# Substitutions in a minibinder against a Streptomyces anti-sigma factor antagonist

Target sequence: MCVASVARVAIRPRTYGGRTGEEEPRVQEPQDSEDGSERITVDAQGSVTVVRPYGEMDIVRAPAFRQALHDALTTEPRPTSVVVDLHHLAFCDSSGLNALLTARILAAEAGQDLRLAGPRRQFLRLLEMTGASDLFPIDQAPPF

Starting minibinder, 83 residues: SEEELAKEFQEFAAEIFKFVYDNPEHRKLFMKHLGMTAKELAIFYNASKSGDPEERQIAKIFLGKNAKAVKDFFEEVLRLEAQ

Predicted structure:
Amino acid sequence: MCVASVARVAIRPRTYGGRTGEEEPRVQEPQDSEDGSERITVDAQGSVTVVRPYGEMDIVRAPAFRQALHDALTTEPRPTSVVVDLHHLAFCDSSGLNALLTARILAAEAGQDLRLAGPRRQFLRLLEMTGASDLFPIDQAPPF
Amino acid sequence: SEEELAKEFQEFAAEIFKFVYDNPEHRKLFMKHLGMTAKELAIFYNASKSGDPEERQIAKIFLGKNAKAVKDFFEEVLRLEAQ
Repeated sequence: MCVASVARVAIRPRTYGGRTGEEEPRVQEPQDSEDGSERITVDAQGSVTVVRPYGEMDIVRAPAFRQALHDALTTEPRPTSVVVDLHHLAFCDSSGLNALLTARILAAEAGQDLRLAGPRRQFLRLLEMTGASDLFPIDQAPPF
Repeated sequence: SEEELAKEFQEFAAEIFKFVYDNPEHRKLFMKHLGMTAKELAIFYNASKSGDPEERQIAKIFLGKNAKAVKDFFEEVLRLEAQ
């Protein structure tokens, strides 16, 4: 029996009970304590803007992060580069990664450079696990 | 083939993560085979059931990238359940 057939048997709904396709409540992710700052700062010098999220990025904070990235890319005069300084970001989930992936598309459409700086181990592992390591230029530190 | 497995796992990503997450023994085995923490598993489980298709794609890519380990997980589950 090949593994594809095995996986289909193991995951078929005879044991599921629930319906797929509806939005289900998210499970609470196990939490690690880190620096308690919940802010996102945005600083511009010349043609470069640096966006700095602090603390943990989750589904509650991801909309603000998405908006900060969007504003950094679109506020006139538009920067040639936006750098996301991840040094202070202790945790990032898929909603935070999704915000960055969306910003990458927006930047590419406008001919802007979107870079990451100083990602911590948790974020680097998230990029590796999702195959996204090659999607972002990664610098050691922000330019400022 | 490994390519066909990856496509299959991606196609059924939500079903696979539900199969894994709803059973504590499956969670333990999956984490072992994938070399991941409980917090990491929760990230991909939540992504797999997101209302946002771009976020669901994150979970699909993960399974495709790790198709060999996912295969090994399923093989062990079936072996243990055959006892």

The site on the anti-sigma factor antagonist had three parts. The target's N-terminal helix, Val3 to Ile11, lay against binder helices 1 and 4. The target loop around Arg26 and Val27 ran along binder helix 3. A patch spanning target Phe91 to Leu101 and Arg125 to Gly131 met binder helices 3 and 4.

All structures and binding changes described here came from computational predictions, and none was measured. Each design was made from the best design so far and compared with it.

## Glu8Ala and Phe74Leu

Glu8Ala with Phe74Leu sent predicted binding sharply downward from the starting design. Binder Glu8 had formed a salt bridge with target Arg8, while binder Phe74 lay against target Ala7, Ala10 and Ile11. The variant could not be placed reliably. Removing a charge and shrinking a hydrophobic side chain could each have loosened the hold on this helix, and neither substitution was kept.

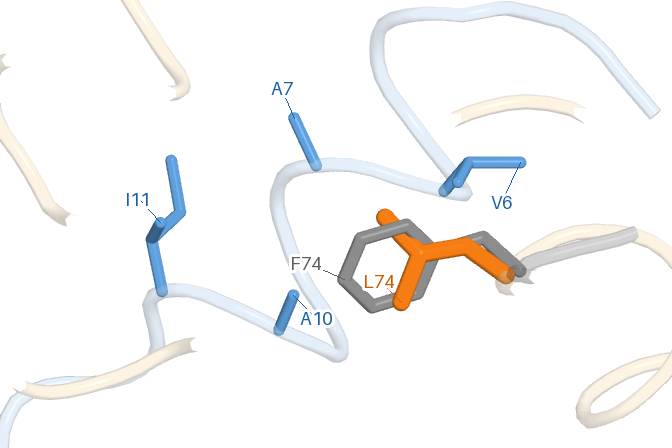
Phe74Leu beside target Val6, Ala7, Ala10 and Ile11, with the old side chain gray, the new one orange and target residues blue. The close-ups each come from a single predicted structure, whose polar contacts are dashed; the text follows the consensus of the predictions, so the two can differ.

## Tyr21Lys and Asn46Gln

The affinity of the Tyr21Lys, Asn46Gln variant was estimated to be far below that of the starting design, and its position on the target was uncertain. Binder Tyr21 had rested on target Val27, and binder Asn46 had touched target Arg26 and hydrogen-bonded to the Val27 backbone. Lysine offers valine no ring to lie against, and glutamine's extra carbon may have pushed the amide out of register. Both were dropped.

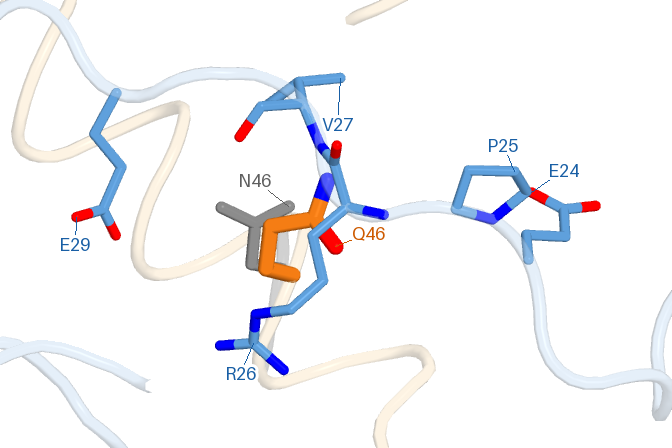
Asn46Gln, overlaid on the earlier design's pose, near target Pro25, Arg26 and Val27.

## Glu15Lys and Lys39Pro

Carrying Glu15Lys and Lys39Pro, the modelled complex appeared much less stable, with no dependable binding arrangement. Binder Glu15 had touched target Ile11. Binder Lys39 had lain against target Pro30 and Phe91 and hydrogen-bonded to the Pro30 backbone. Proline cannot donate that bond and may have strained helix 3, though the charge reversal at position 15 could also have contributed. The pair was discarded.

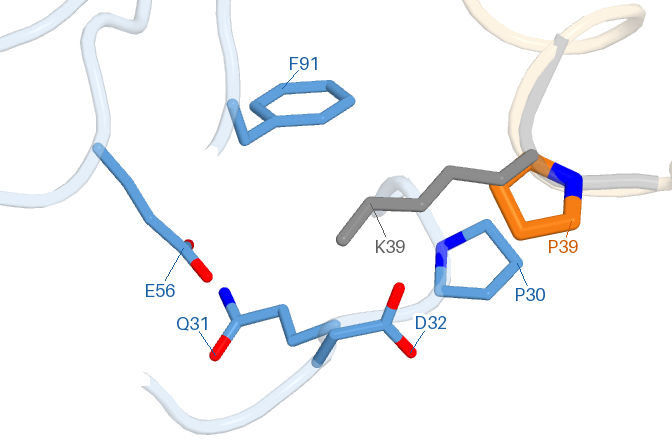
Lys39Pro, overlaid on the earlier design's pose, near target Pro30, Asp32, Glu56 and Phe91.

## Tyr21Leu and Tyr45Trp

For Tyr21Leu with Tyr45Trp, the predicted outcome was a loss of affinity. Both binder tyrosines had contacted target Val27. Leu21 made no lasting contact, and Trp45 lay against target Glu24 instead. Binder Asn46 also lost its bond to the Val27 backbone, while binder Met36 and Lys39 stopped packing against target Met129 and Pro30, respectively. The tyrosines may have helped hold the loop in place, and both were retained.

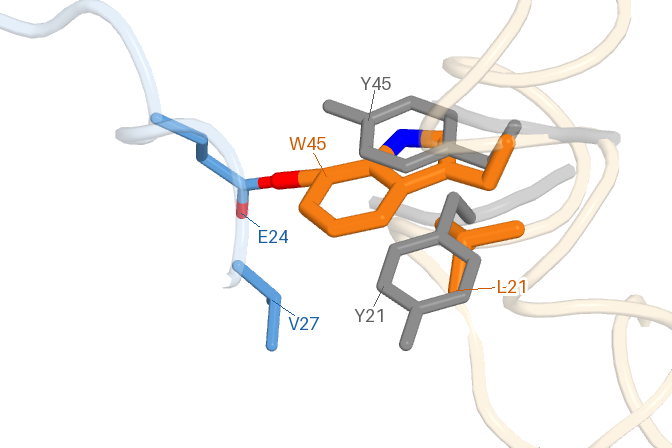
Tyr45Trp and Tyr21Leu with target Glu24 and Val27.

## Glu55Tyr

With Glu55Tyr alone, computed binding fell steeply, and no trustworthy pose emerged. Binder Glu55 had formed a salt bridge with target Arg26 and hydrogen bonds with target Ser94 and the Ser95 backbone, linking two parts of the site. A bulky, neutral ring probably could not replace a carboxylate accepting bonds from several directions. Glutamate stayed.

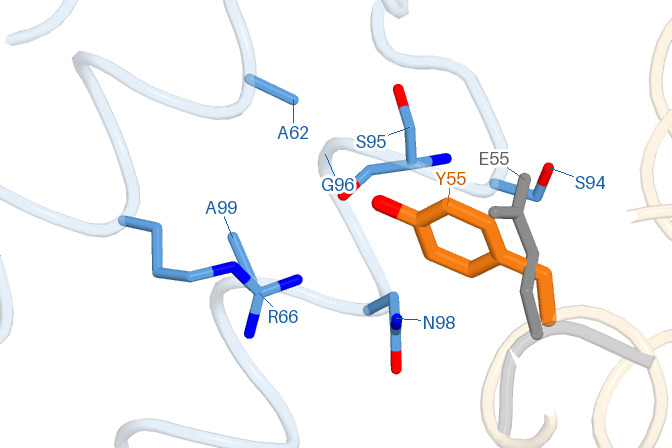
Glu55Tyr, overlaid on the earlier design's pose, near target Ser94, Ser95 and Asn98.

## Lys49His and Glu75Leu

The Lys49His, Glu75Leu variant's affinity was estimated to be lower than that of the best design so far. Binder His49 still touched target Glu24 but lacked the lysine's hydrogen bond to the target Pro25 backbone, perhaps for want of reach. Binder Glu75 had contacted target Val3, whereas Leu75 only grazed Val6. Binder helix 1 also lost more packing than it gained, including Ile16 against target Ile11. Neither substitution was carried forward.

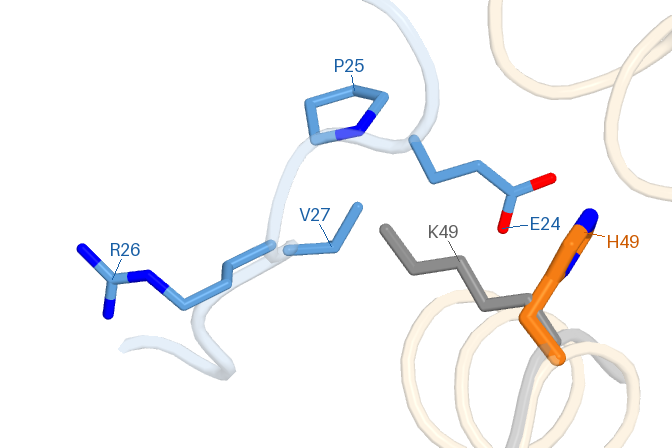
Lys49His beside target Glu24, Pro25, Arg26 and Val27.

## Tyr21Phe and Asn46Asp

With Tyr21Phe and Asn46Asp, the complex was predicted to be far less stable, and its geometry was unresolved. Both substitutions roughly preserved shape beside target Val27 while removing a hydrogen-bond donor. Unlike binder Asn46, aspartate cannot donate to a backbone carbonyl, which could explain the result, although the missing hydroxyl at binder position 21 could not be excluded. Both were set aside.

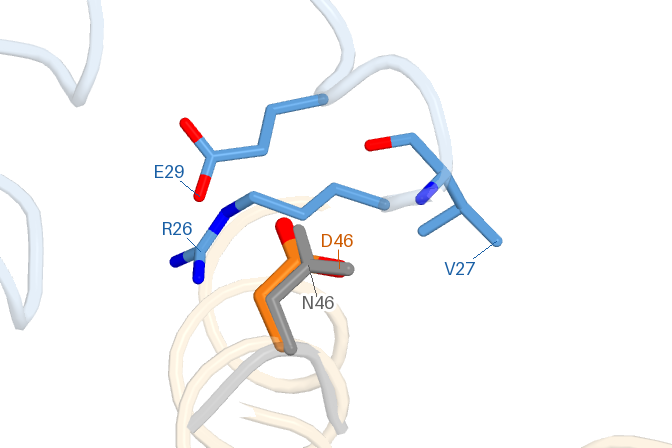
Asn46Asp, overlaid on the earlier design's pose, near target Arg26, Val27 and Glu29.

## Asn46His and Glu55Trp

For Asn46His with Glu55Trp, the prediction was a large loss of affinity, without a credible pose. Rings replaced two polar binder side chains that had both contacted target Arg26. Tryptophan, like tyrosine earlier, removed the carboxylate at position 55, which may have been enough to explain the loss, so little could be learned about histidine. The starting design remained the best design so far.

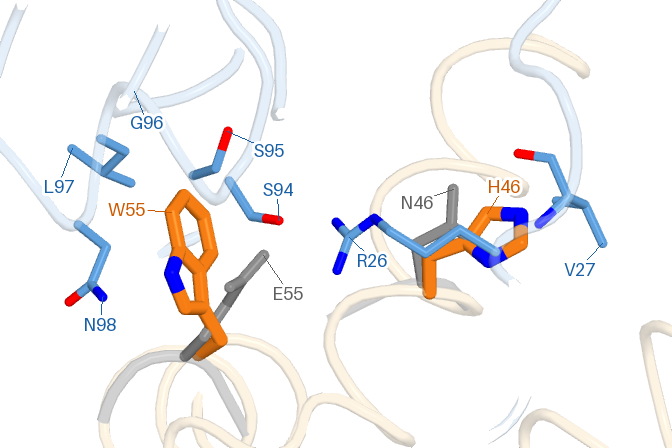
Glu55Trp and Asn46His, overlaid on the earlier design's pose, near target Arg26, Val27, Ser94 and Ser95.

## Lys65Arg and Ala67Val

Lys65Arg with Ala67Val moved predicted binding upward. Binder Arg65 touched target Gly131 just as lysine had, and binder position 67 made no persistent target contact with either side chain. Elsewhere, binder Lys39 gained a salt bridge with target Glu56, while binder Glu8 and Ile58 lost packing against target Arg8 and Leu101, respectively. The substituted residues' own contacts did not explain the gain. This became the best design so far.

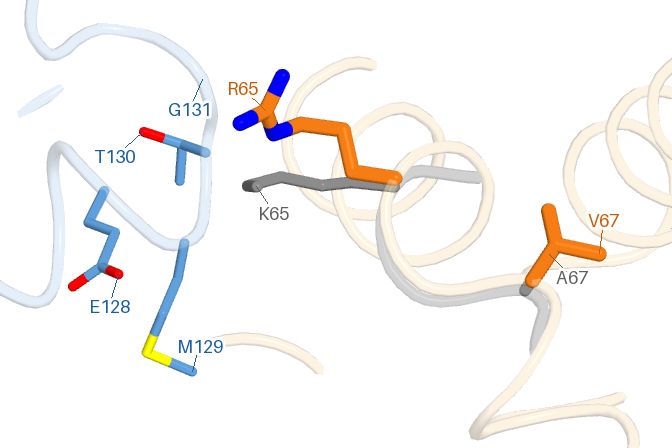
Lys65Arg and Ala67Val, with target Glu128, Met129, Thr130 and Gly131.

## Ile58Met

The Ile58Met variant's affinity was estimated to be higher than that of the best design so far. In that design, binder Ile58 contacted target Ser94, Asn98 and Thr130. Methionine kept these and also reached target Leu97, suggesting that a longer, unbranched hydrophobic chain fitted the patch better.

Binder Ser50 gained a hydrogen bond to target Arg26, and binder Ala42 and Glu55 gained contact with target Glu29 and Asn98, respectively, although binder Ile43 left target Ser94. Met58 was carried forward.

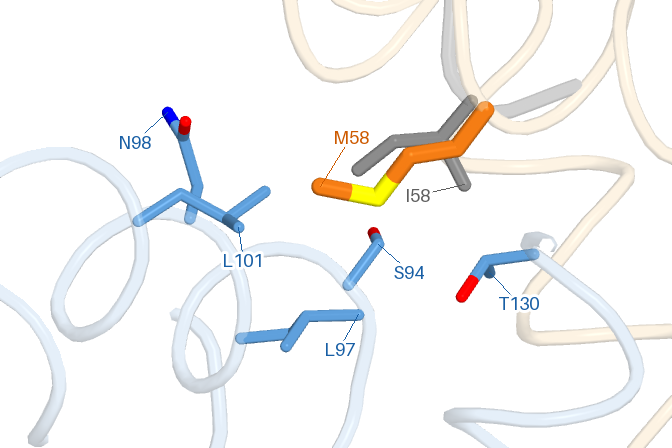
Ile58Met among target Ser94, Leu97, Asn98, Leu101 and Thr130.

## Phe9Trp and Lys49Tyr

Carrying Phe9Trp and Lys49Tyr, the modelled complex appeared much less stable than with the best design so far. Binder Trp9 sat against target Val3 and Ala7, which phenylalanine had only brushed, but binder Phe12 lost target Ile11. Binder Tyr49 kept contact with target Glu24 while giving up the lysine's packing on Arg26 and its bonds to the Glu24 and Pro25 backbone. As with histidine, a ring seemed a poor replacement for a flexible amine. Both were dropped.

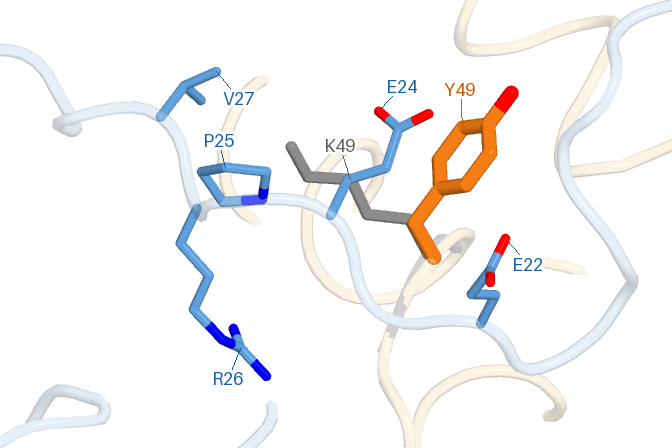
Lys49Tyr beside target Glu24, Pro25 and Arg26.

## Glu55Arg

For Glu55Arg, the computed outcome was a severe loss of affinity, and the binder could not be positioned with confidence. Binder Glu55 had been paired with target Arg26 and hydrogen-bonded to target Ser94. Arginine would bring a like charge toward Arg26, but neutral tyrosine had also fared badly, so the shared cause was probably loss of the compact carboxylate. Glu55 was retained.

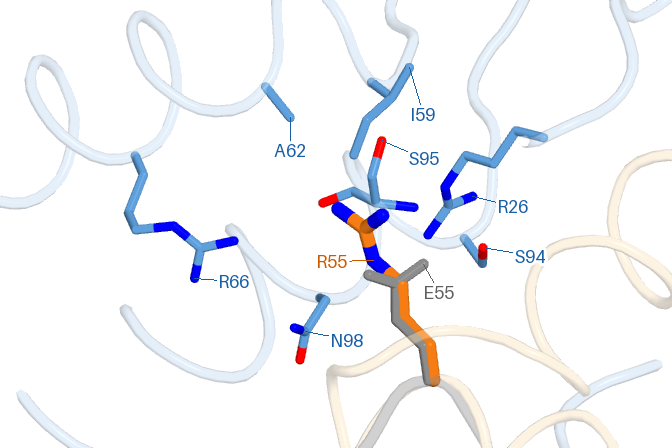
Glu55Arg, overlaid on the earlier design's pose, near target Arg26, Ser94, Ser95 and Asn98.

## Asp52Asn and Arg65Lys

Asp52Asn with Arg65Lys raised predicted binding. Binder Asp52 had hydrogen-bonded to target Asn98, which Asn52 hardly touched. Binder Arg65 had rested on target Gly131, whereas the restored lysine only skimmed Glu128, Met129 and Gly131. These lighter contacts did not account for the improvement, though they suggested that neither the Asp52 bond nor Arg65 was essential. Both substitutions entered the best design so far.

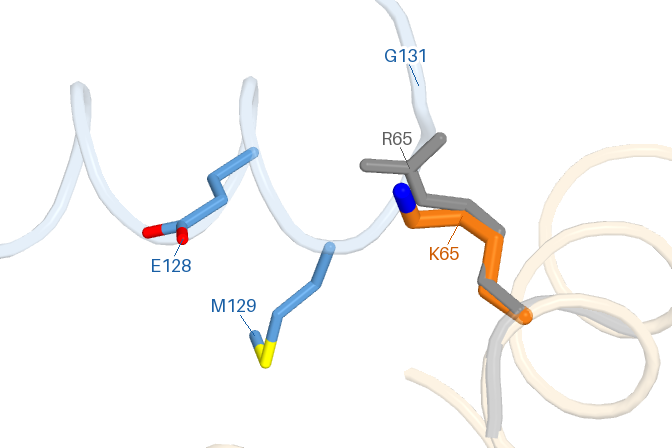
Arg65Lys beside target Glu128, Met129 and Gly131.

## Gly35Thr and Leu78Ile

The Gly35Thr, Leu78Ile variant was estimated to have far lower affinity than the best design so far. Binder Thr35 preserved the backbone hydrogen bond to target Arg125, and binder Ile78 added target Ala10 to the existing Val6 contact. Despite some small gains elsewhere, binder Glu15 and Ile16 lost target Ile11, and binder Ser50 lost its bond to target Arg26. Either new side chain, branched close to the backbone, might have shifted the binder's shape. Neither was kept.

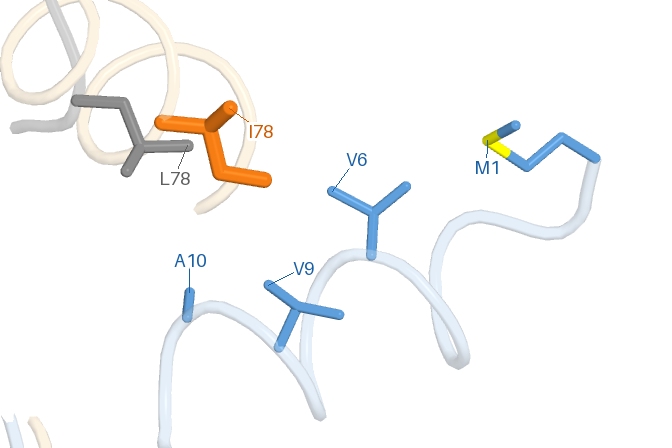
Leu78Ile beside target Val6, Val9 and Ala10.

## Glu8Leu and Ser50Gly

With Glu8Leu and Ser50Gly, the predicted complex looked far less stable and had no well-defined pose. Binder Glu8 had formed a salt bridge with target Arg8, and binder Ser50 a hydrogen bond with target Arg26. Neither new side chain could reproduce those interactions, and glycine may also have loosened the binder loop. The pair was discarded.

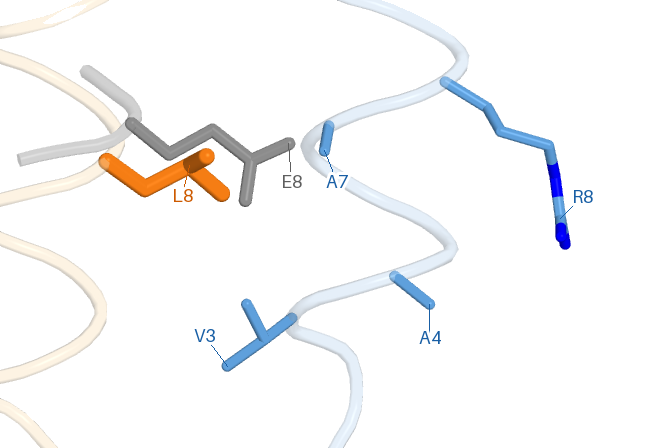
Glu8Leu beside target Val3, Ala4, Ala7 and Arg8.

## Leu5Tyr and Asn46Arg

For Leu5Tyr with Asn46Arg, the predicted outcome was a large loss of affinity, with the binder's placement in doubt. Binder Leu5 had fitted against target Val3 and Ala4, where tyrosine may have been too bulky. Arginine at binder position 46 would put a long, positive chain beside target Arg26, in place of the short amide bonded to the Val27 backbone. Neither was adopted.

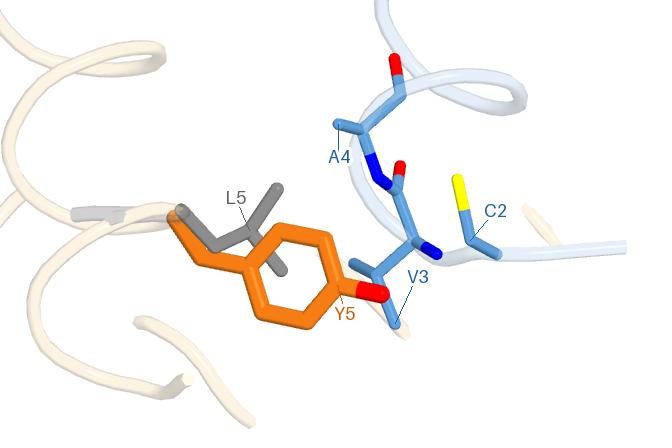
Leu5Tyr, overlaid on the earlier design's pose, near target Cys2, Val3 and Ala4.

## Phe44Met and Lys71Leu

Phe44Met with Lys71Leu drove computed binding sharply down. Binder Phe44 had pressed against target Met129 and Thr130, which Met44 scarcely reached. Binder Leu71 kept the lysine's contact with target Val3, while binder Glu15 lost target Ile11. Loss of the broad aromatic face was a plausible cause, but it was not tested alone. Both were dropped.

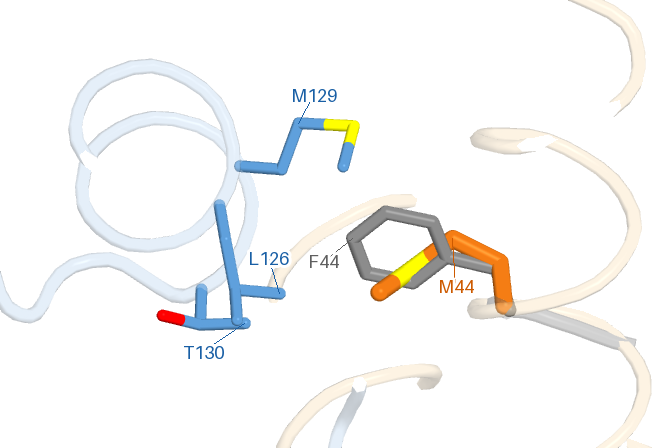
Phe44Met beside target Leu126, Met129 and Thr130.

## Ala47Glu

The Ala47Glu variant's affinity was estimated to be far below that of the best design so far, and no reliable complex was obtained. Binder Ala47 had made only slight contact with target Ser94. A larger, charged side chain may have had no room there, or may have been hard to bury. Alanine stayed.

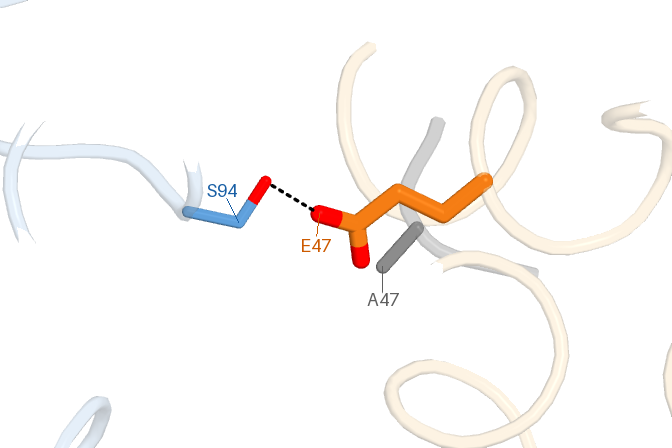
Ala47Glu beside target Ser94.

## The best design and what the predictions favored

The best design overall carried Asp52Asn, Ile58Met and Ala67Val, with position 65 back at lysine. It had a confidently modelled interface and was predicted to bind far better than the starting design.

Its sequence: SEEELAKEFQEFAAEIFKFVYDNPEHRKLFMKHLGMTAKELAIFYNASKSGNPEERQMAKIFLGKNVKAVKDFFEEVLRLEAQ

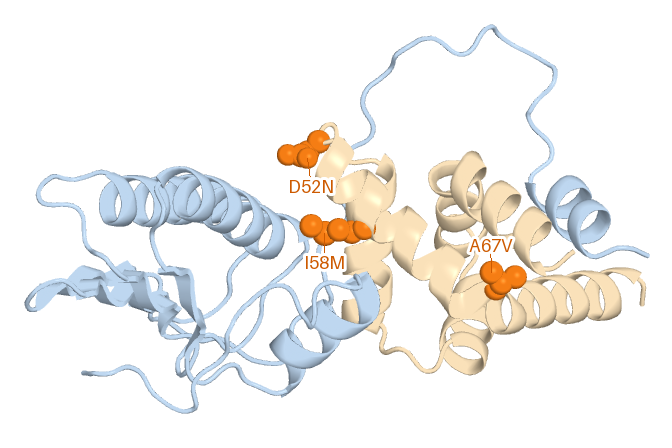
The whole final complex, with the target pale blue, the binder pale orange and side chains that differ from the start as orange spheres.

Substitutions tested alone gave the clearest guidance. The predictions favored glutamate at binder position 55, between target Arg26 and Ser94, over an aromatic or positive side chain. They preferred flexible, hydrophobic methionine to isoleucine at position 58, against target Leu97 and Thr130, and small alanine to glutamate at position 47.

The remaining evidence came from paired substitutions and was less certain. Along the target loop, the predictions favored binder Asn46 and Lys49 as backbone hydrogen-bond partners, with Tyr21 and Tyr45 against target Val27. They also favored binder Lys39 near target Asp32 and Glu56, and aromatic Phe44 against target Met129. On the target's N-terminal helix, they favored acidic binder Glu8 opposite Arg8, and hydrophobic cover of Ile11 by binder Phe12, Ile16, Phe19 and Phe74. The main thing to avoid appeared to be trading the polar bonds around target Arg26 and Val27 for bulkier side chains.